# Reading an antibody interface on an OmpA family protein

The surface this antibody covers includes a helix at the start of the target's chain, several strands beside it and a few neighbouring loops. The target is an OmpA family protein from Burkholderia cenocepacia, possibly just one domain of it. The binder is an Fv made of heavy-chain (HC) and light-chain (LC) variable domains.

Target sequence: MMATVGRTIAASVPGAYVQVVGYTDNVPAGAISRGNNQAPSKARAREVARIFAAAGVPMQNISATGQGDADPLADNGTAPGRSRNRRVEVTVSN

Starting design: VH: QVQLVQSGAEVKKPGSSVKVSCKASGGTLSYYNVSWVRQAPGQGLEWMGGIFPIRGTANYAQKFQGRVTITADESTSTAYMELSSLRSEDTAVYYCARFSKNVSEGKFGLDVWGQGTLVTVSS VL: AIRMTQSPSSVSASVGDRVTITCRASQGIGLLLAWYQQKPGRAPKLLISTASILASGVPSRFSGGGSGRGFTLTISSLQLEDFATYYCQQILRSPYTFGQGTKVEIK

Predicted complex (target, then binder):
Amino acid sequence: MMATVGRTIAASVPGAYVQVVGYTDNVPAGAISRGNNQAPSKARAREVARIFAAAGVPMQNISATGQGDADPLADNGTAPGRSRNRRVEVTVSN
Amino acid sequence: QVQLVQSGAEVKKPGSSVKVSCKASGGTLSYYNVSWVRQAPGQGLEWMGGIFPIRGTANYAQKFQGRVTITADESTSTAYMELSSLRSEDTAVYYCARFSKNVSEGKFGLDVWGQGTLVTVSS
Amino acid sequence: AIRMTQSPSSVSASVGDRVTITCRASQGIGLLLAWYQQKPGRAPKLLISTASILASGVPSRFSGGGSGRGFTLTISSLQLEDFATYYCQQILRSPYTFGQGTKVEIK
């Protein structure tokens, strides 16, 4: 899925800016404070950014950021909800 | 679950402006594209523009460039669409919607919609 | 902007019929297409994301297919609640344009 999205962007929207935002569930990485979910969320976004770059999106046009456990989509009290919150969101702009 | 609640219907004169609000409850708008879509009576859906509130960046369809201003107030979780120089053909229902682009699940689209705001422009 | 063209503009059908709606993009959009259902007086509702992924709570009689420039929405056995207008939308890049709509009407 992600590589296909990257190839579509590179082929159809050359020169577009791509913003990649990573999120976590509310489970702290290694029993550290809430702020430490920033690093995992950014790492998730950077993984997608690498996939987009490999698919032909110029790296200078990709922004990868993390937002930690902010803005849950689903209930963090359930495993399915936490799985939905561990996500990457993408914006493509001209 | 995020819900989007829009301001009430408005009746406007040609040449005036309208500003429609769209308030999120049950979540924030900080990291979502909030899109504005309108529908004239008996017509299809027309994407007008959107904003990504945390970046403050707005994008507009070319048809509305120069007449539409889309803003957001993160502190109140509210987005706004202002359309100026109103004409009778701007009579429509105006929707706000959250544009989810979840690449991890492969789920993209306007997944939460406001109830719509009827704007009537009559001379 | 990427133009989206739906066909047919309307379909007259009976309960139990198989209905197929086509959407074409003016350029390749990969899988980045959404389908919406709208009933009169109501906001649109997301049916299908990313060409083929059903939104939460959407019945399995709905399916989507296609990639690149050509896409289909299929209702395998039309029900009374399926009489509505259906829209496609490209979700690749701004402006996120819609197709002109397909009205599915009772015969």

Numbering runs sequentially along each chain, and residues without an HC or LC label belong to the target. Every structure and binding outcome here is computed, and none is measured. Each variant is made from the best design so far and compared with it.

## LC L32V

Does LC L32V favour or disfavour binding? It is predicted to disfavour it.

LC L32, in CDR-L1, just brushes V5 and T8 on the helix. With valine, the model cannot place the antibody reliably. The shorter side chain may fall short of the helix.

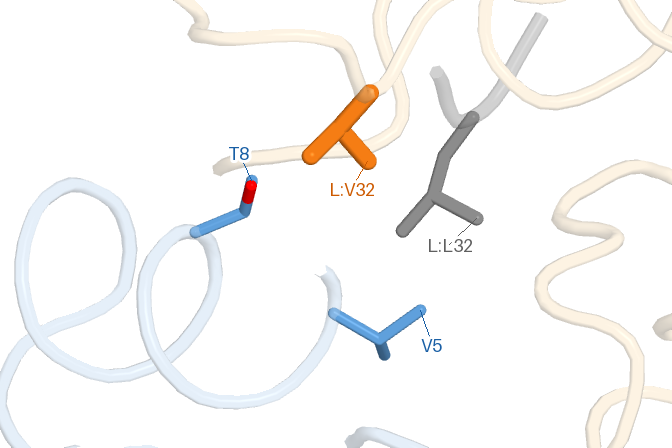
LC L32V beside V5 and T8, with the old side chain gray, the new one orange and target residues blue. Dashes in these pictures mark polar contacts in a single prediction; a bond that most other predictions lack is treated as absent in the text.

## LC L92F and LC Y96D

If the starting design acquires LC L92F and LC Y96D, which way does binding move? Downward, the prediction says.

In CDR-L3, LC L92 rests against T8 and V13, while LC Y96 hydrogen-bonds to the V92 backbone. The variant has no dependable pose. Phenylalanine may crowd the helix, or aspartate may be too short to replace tyrosine.

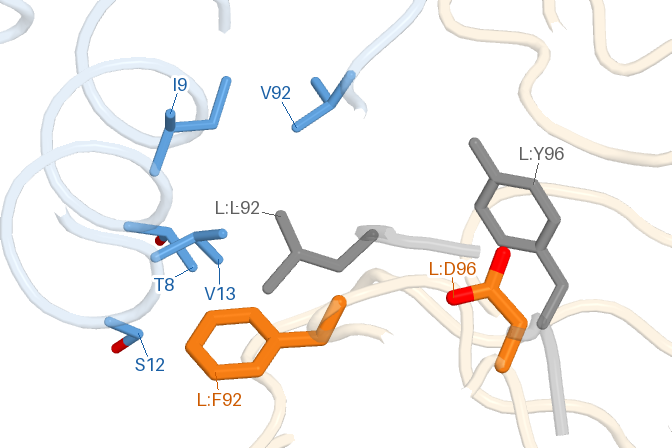
LC L92F and LC Y96D with T8, I9, S12, V13 and V92.

## HC R55H and LC Y96P

Would a variant with HC R55H and LC Y96P bind better or worse? Worse, as modelled.

HC R55, in CDR-H2, lies against Q19. Histidine has less reach, and proline cannot reproduce the side-chain hydrogen bond of LC Y96. Either could explain why the placement becomes uncertain.

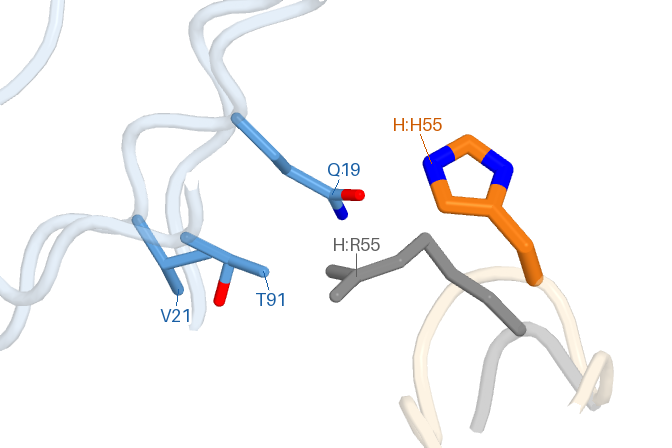
HC R55H, laid onto the earlier design's pose, near Q19, V21 and T91.

## HC S30N, HC N102F and LC G30S

What is the likely effect of HC S30N, HC N102F and LC G30S? A predicted loss in binding.

HC S30 and LC G30 only graze D71 and T8, respectively, whereas HC N102 in CDR-H3 leans on R87. All three side chains grow, which might disturb the fit, but no trustworthy complex emerges to show where.

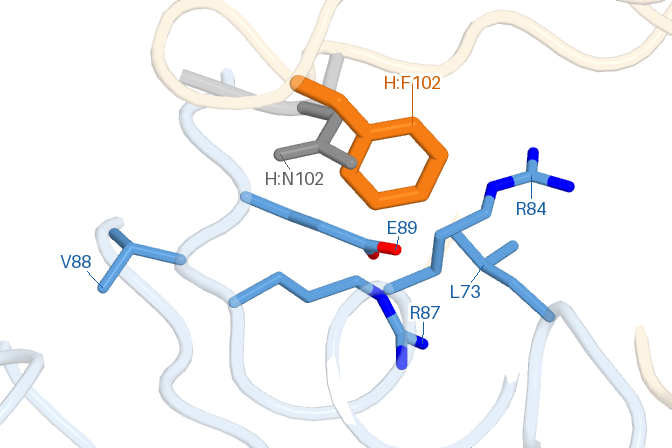
HC N102F with L73, R84, R87, V88 and E89.

## HC I54V, HC S104P and LC R93E

Do HC I54V, HC S104P and LC R93E push affinity up or down? Down, by computation.

HC I54 skims Q67, LC R93 lies on V13, and HC S104 contacts R87 and hydrogen-bonds to the V88 backbone. The variant's pose is unresolved. Proline, which cannot donate a hydrogen bond, is a plausible suspect beside a strand, though the charge reversal could also matter.

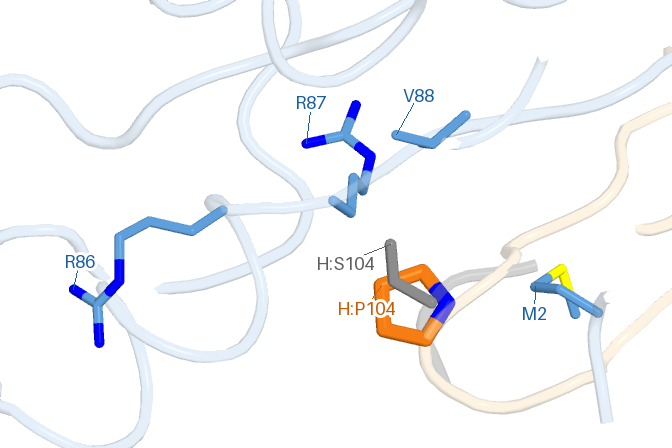
HC S104P with M2, R86, R87 and V88.

## HC N102G

Does the HC N102G variant outperform the starting design? No, it is predicted to underperform.

Glycine removes the side chain that meets R87 and makes the loop more flexible. No convincing pose remains, suggesting that CDR-H3 benefits from some substance or stiffness here.

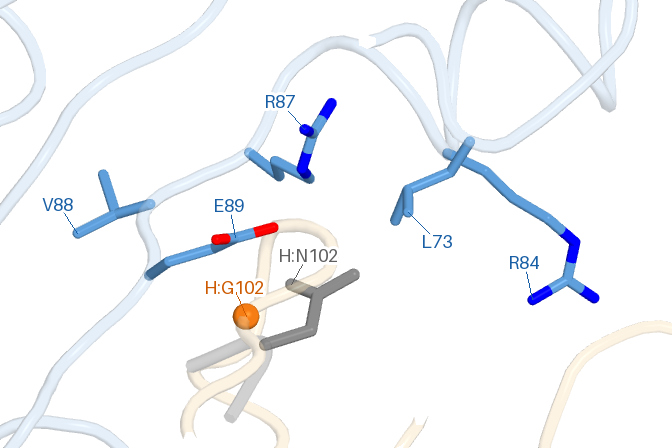
HC N102G with L73, R84, R87, V88 and E89.

## HC T28S, HC G106V and LC S94A

How do HC T28S, HC G106V and LC S94A bear on binding? They are expected to disfavour it.

HC T28 hydrogen-bonds to D71, while HC G106 and LC S94 make glancing contact with M1 and N94, respectively. Serine keeps the hydroxyl, but valine restricts a glycine's backbone freedom and alanine removes a polar group. The docking is too uncertain to separate these effects.

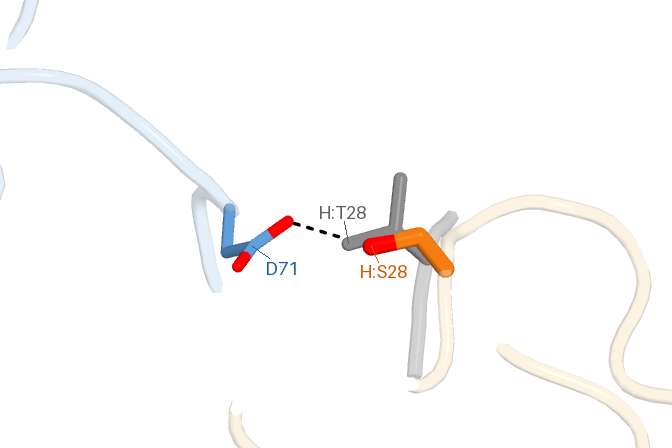
HC T28S beside D71.

## LC S94T

Suppose the starting design acquires only LC S94T: where does binding go? Most likely downward, according to the model.

LC S94 scarcely meets N94, and threonine adds just a methyl group. Even so, the model no longer settles on a pose. The contacts do not explain this result.

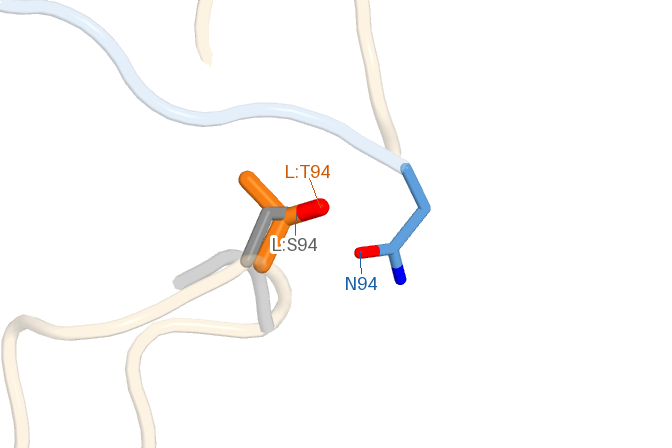
LC S94T beside N94.

## HC Y31R, HC S100T and LC G30S

Would HC Y31R, HC S100T and LC G30S give a better or worse binder? A worse one, in the prediction.

HC Y31, in CDR-H1, sits against Y23 and Q67 and hydrogen-bonds to the latter. HC S100 lightly touches E89, as LC G30 does T8. The variant cannot be positioned with confidence. Trading a flat ring for a flexible, charged chain may be costly, but that substitution is not isolated.

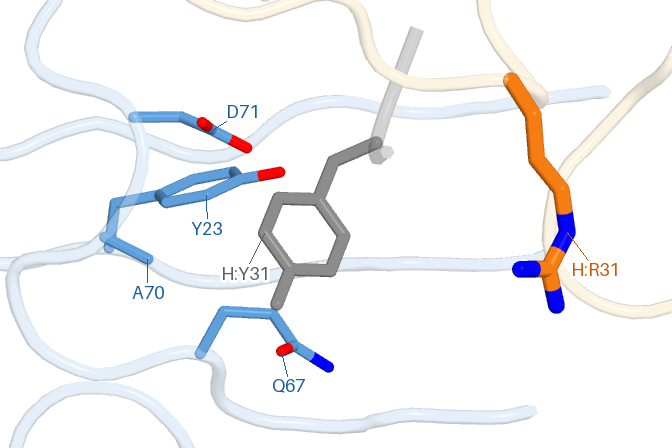
HC Y31R, laid onto the earlier design's pose, with Y23, Q67, A70 and D71.

## LC L32A

What should we expect from LC L32A? A likely loss in computed binding.

Alanine is shorter still than valine beside V5 and T8, and likewise leaves the pose in doubt. These two single substitutions suggest that leucine's length matters, however light its contact looks.

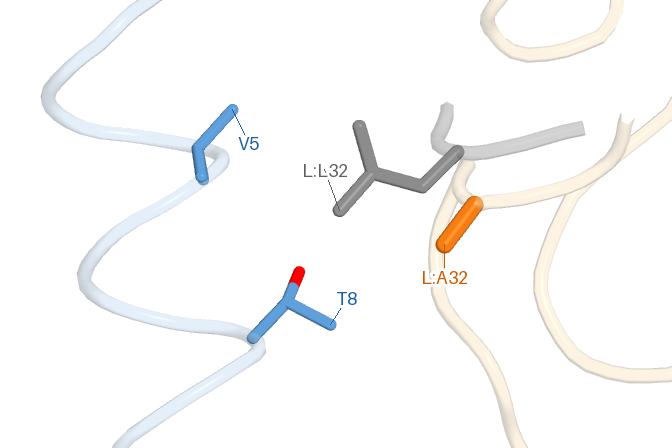
LC L32A beside V5 and T8.

## HC Y31K and HC N102W

Do HC Y31K and HC N102W raise or lower affinity? They lower the predicted affinity.

Lysine removes the ring lying against Y23 and Q67, and tryptophan brings a large ring to the position beside R87. No reliable arrangement appears. The result echoes the variants containing HC Y31R and HC N102F, without showing which change is responsible.

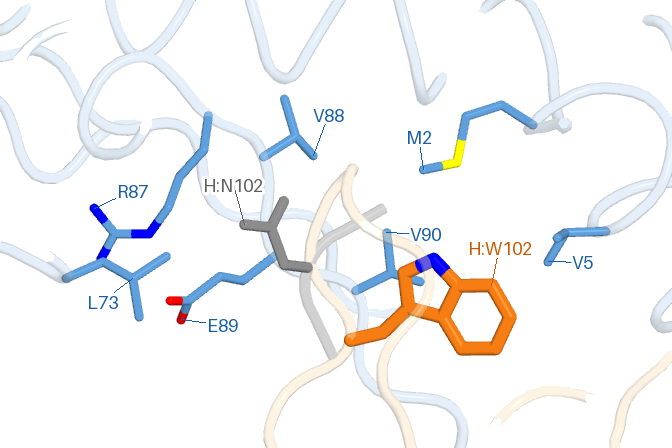
HC N102W with M2, V5, L73, R87, V88, E89 and V90.

## HC N102I, HC S104Y and HC L110R

Does a variant with HC N102I, HC S104Y and HC L110R outperform the starting design? Yes, by a large predicted margin, and it becomes the best design so far.

The pose shifts. HC residues 102 and 104 both previously lay against R87. Now HC I102 meets M2 and pairs its backbone with V90, while HC Y104 nestles against M2, V48 and V88 and pairs its backbone with V88. HC R110 grazes L73, where leucine had no steady contact.

HC Y31 loses its hydrogen bond to Q67 but spreads over Q19, V21 and T65. HC K101 gives up its packing against V90, and HC V103 against M2. Isoleucine and tyrosine both suit strand-like backbones and hydrophobic surfaces, which may explain the gain, although no one substitution can claim it.

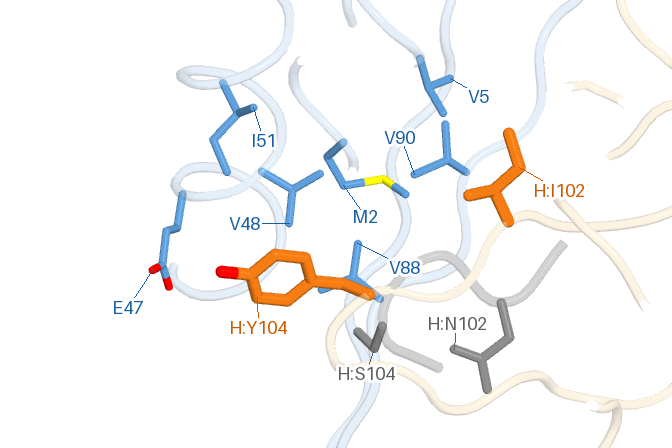
HC S104Y and HC N102I with M2, V5, E47, V48, I51, V88 and V90.

## LC Y96K

Is LC Y96K favourable or unfavourable for binding? Unfavourable, as computed.

In the current pose, LC Y96 hydrogen-bonds to N94. Lysine bonds to the V92 backbone instead, and HC Y32 gains a hydrogen bond to D71. These apparently fail to compensate, perhaps because the rigid ring also supports the interface.

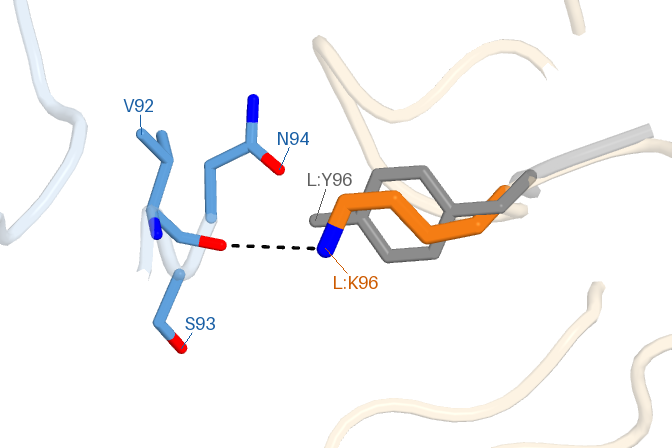
LC Y96K with V92, S93 and N94.

## HC K101F

If the best design so far acquires HC K101F, which way does binding move? Upward, the model predicts, so the substitution is carried forward.

HC K101 lies against E89. Phenylalanine instead settles onto M2 and V90 and forms a backbone hydrogen bond with V90. HC Y104 lets go of M2, while HC R98 gains a salt bridge to E89. The ring probably covers the hydrophobic patch well, leaving the acid to another partner.

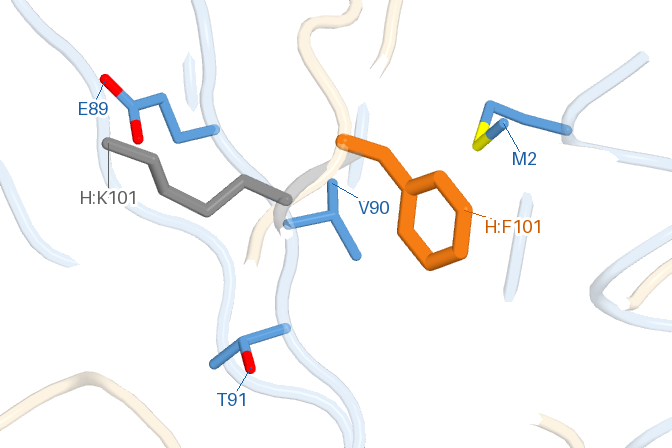
HC K101F with M2, E89, V90 and T91.

## HC G26R, HC Y31K and LC L31R

Would a variant with HC G26R, HC Y31K and LC L31R bind more tightly or more weakly than the best design so far? Far more weakly, by prediction.

HC Y31 covers Q19, V21, T65 and Q67, whereas lysine keeps only Q67, with a hydrogen bond. HC R26 loses glycine's faint contact with D71. LC R31 leans on M1, where leucine brushed M1 and T4. Elsewhere, HC F52 leaves Y17 and LC L92 loses its backbone bond to N94. The shrunken footprint on the strands plausibly contributes to the drop.

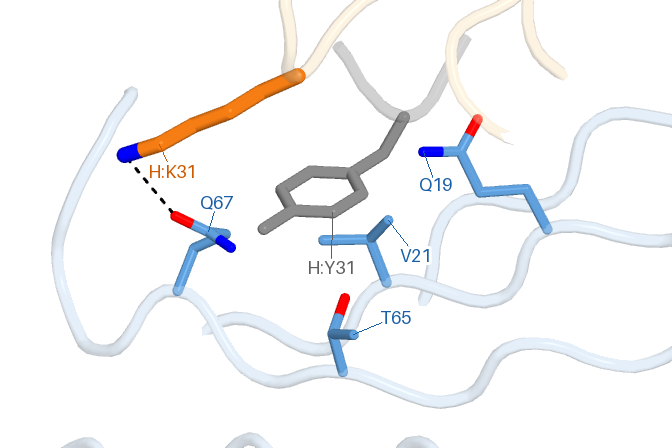
HC Y31K with Q19, V21, T65 and Q67.

## HC F108E and LC I29T

What is the likely effect of HC F108E and LC I29T? A predicted gain in binding, and both are kept.

HC F108 has no lasting target contact, but glutamate forms a salt bridge with R84. LC residue 29 skims T8 before and after. LC S56 also gains a hydrogen bond to R84, while LC R93 comes away from V13. The new charge pair is the likeliest explanation, though it is not tested alone.

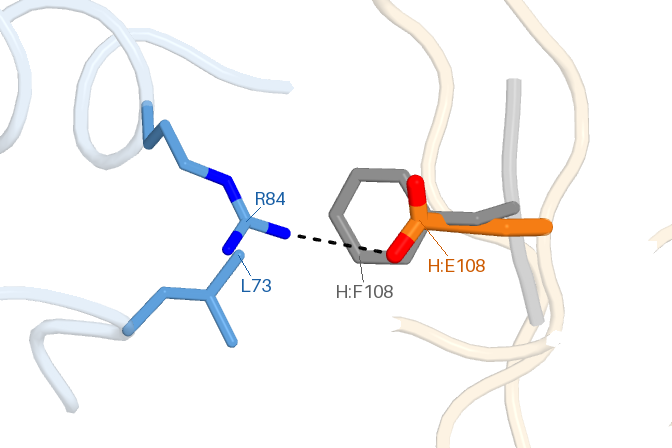
HC F108E with L73 and R84.

## HC Y32L, HC F101Y and HC R110N

Do HC Y32L, HC F101Y and HC R110N push affinity up or down? Sharply down, in the model.

By this stage HC R110 forms salt bridges with D71 and E89, despite lying near the positive R87. Neutral asparagine retains only its contact with L73. HC Y32 hydrogen-bonds to Y23 and E89, whereas leucine merely grazes D71. HC Y101 loses phenylalanine's hold on M2 and V90, perhaps because a hydroxyl suits that patch poorly.

The pose shifts, pulling HC Y31 off Q19 and V21, and new hydrogen bonds to P72 and T91 do not appear to compensate. With so much lost together, the blame cannot be divided.

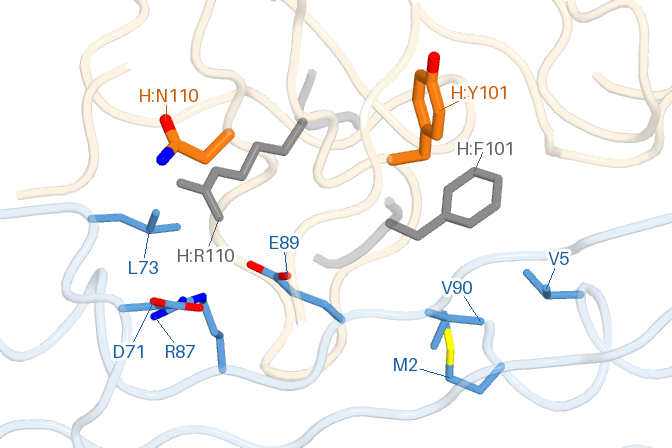
HC R110N and HC F101Y with M2, V5, D71, L73, R87, E89 and V90.

## HC R110Y and LC Y96F

Does a variant with HC R110Y and LC Y96F outperform the best design so far? No, it is predicted to fall far behind.

Tyrosine cannot replace the salt bridges of HC R110 to D71 and E89. Phenylalanine lacks the hydroxyl of LC Y96, which here hydrogen-bonds to both the side chain and backbone of N94. No credible pose survives, and either loss could be responsible.

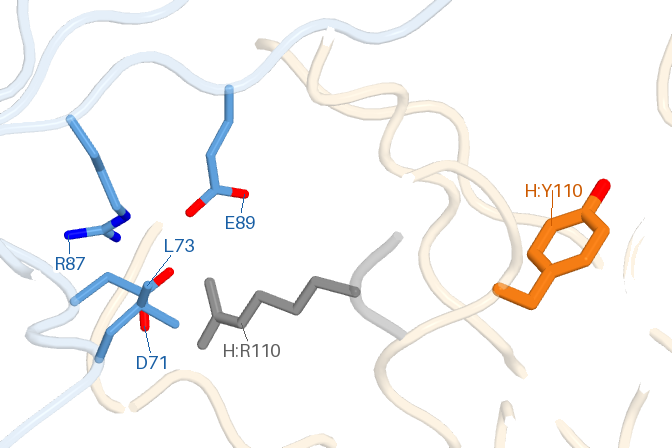
HC R110Y, laid onto the earlier design's pose, with D71, L73, R87 and E89.

## The resulting design

The overall best carries HC K101F, HC N102I, HC S104Y, HC F108E, HC L110R and LC I29T. It is predicted to bind far better than the starting design, with a confidently modelled interface.

Final design: VH: QVQLVQSGAEVKKPGSSVKVSCKASGGTLSYYNVSWVRQAPGQGLEWMGGIFPIRGTANYAQKFQGRVTITADESTSTAYMELSSLRSEDTAVYYCARFSFIVYEGKEGRDVWGQGTLVTVSS VL: AIRMTQSPSSVSASVGDRVTITCRASQGTGLLLAWYQQKPGRAPKLLISTASILASGVPSRFSGGGSGRGFTLTISSLQLEDFATYYCQQILRSPYTFGQGTKVEIK

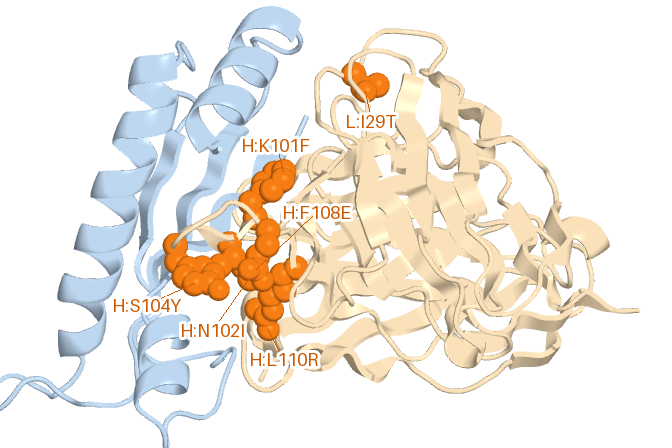
The whole final complex, with the target pale blue, the binder pale orange and side chains that differ from the start as orange spheres.

## What this target wants from a binder

The predictions favour a CDR-H3 that pairs its backbone with V88 and V90 while covering the nearby hydrophobic surface. In the final model, HC F101 and HC V103 do both jobs, between them meeting M2, V48 and V90, and HC I102 lies against R87. HC Y104 arrives with the large gain but has no prominent final contact, so its role is less certain.

Around this core, the models favour complementary charges: HC R98 and HC R110 facing D71 and E89, and HC E108 facing R84. Tyrosines suit HC 31, across the strand surface, HC 32, bonding to Y23 and E89, and LC 96, bonding to N94. Leucine suits LC 32, against V5 and T8.

The clearest things to avoid, because single substitutions lower predicted binding, are shortening LC L32, glycine at HC 102, threonine at LC 94 and lysine at LC 96. Combined substitutions also caution against a basic residue at HC 31, a large ring at HC 102, proline at HC 104 and removing the charge of HC R110.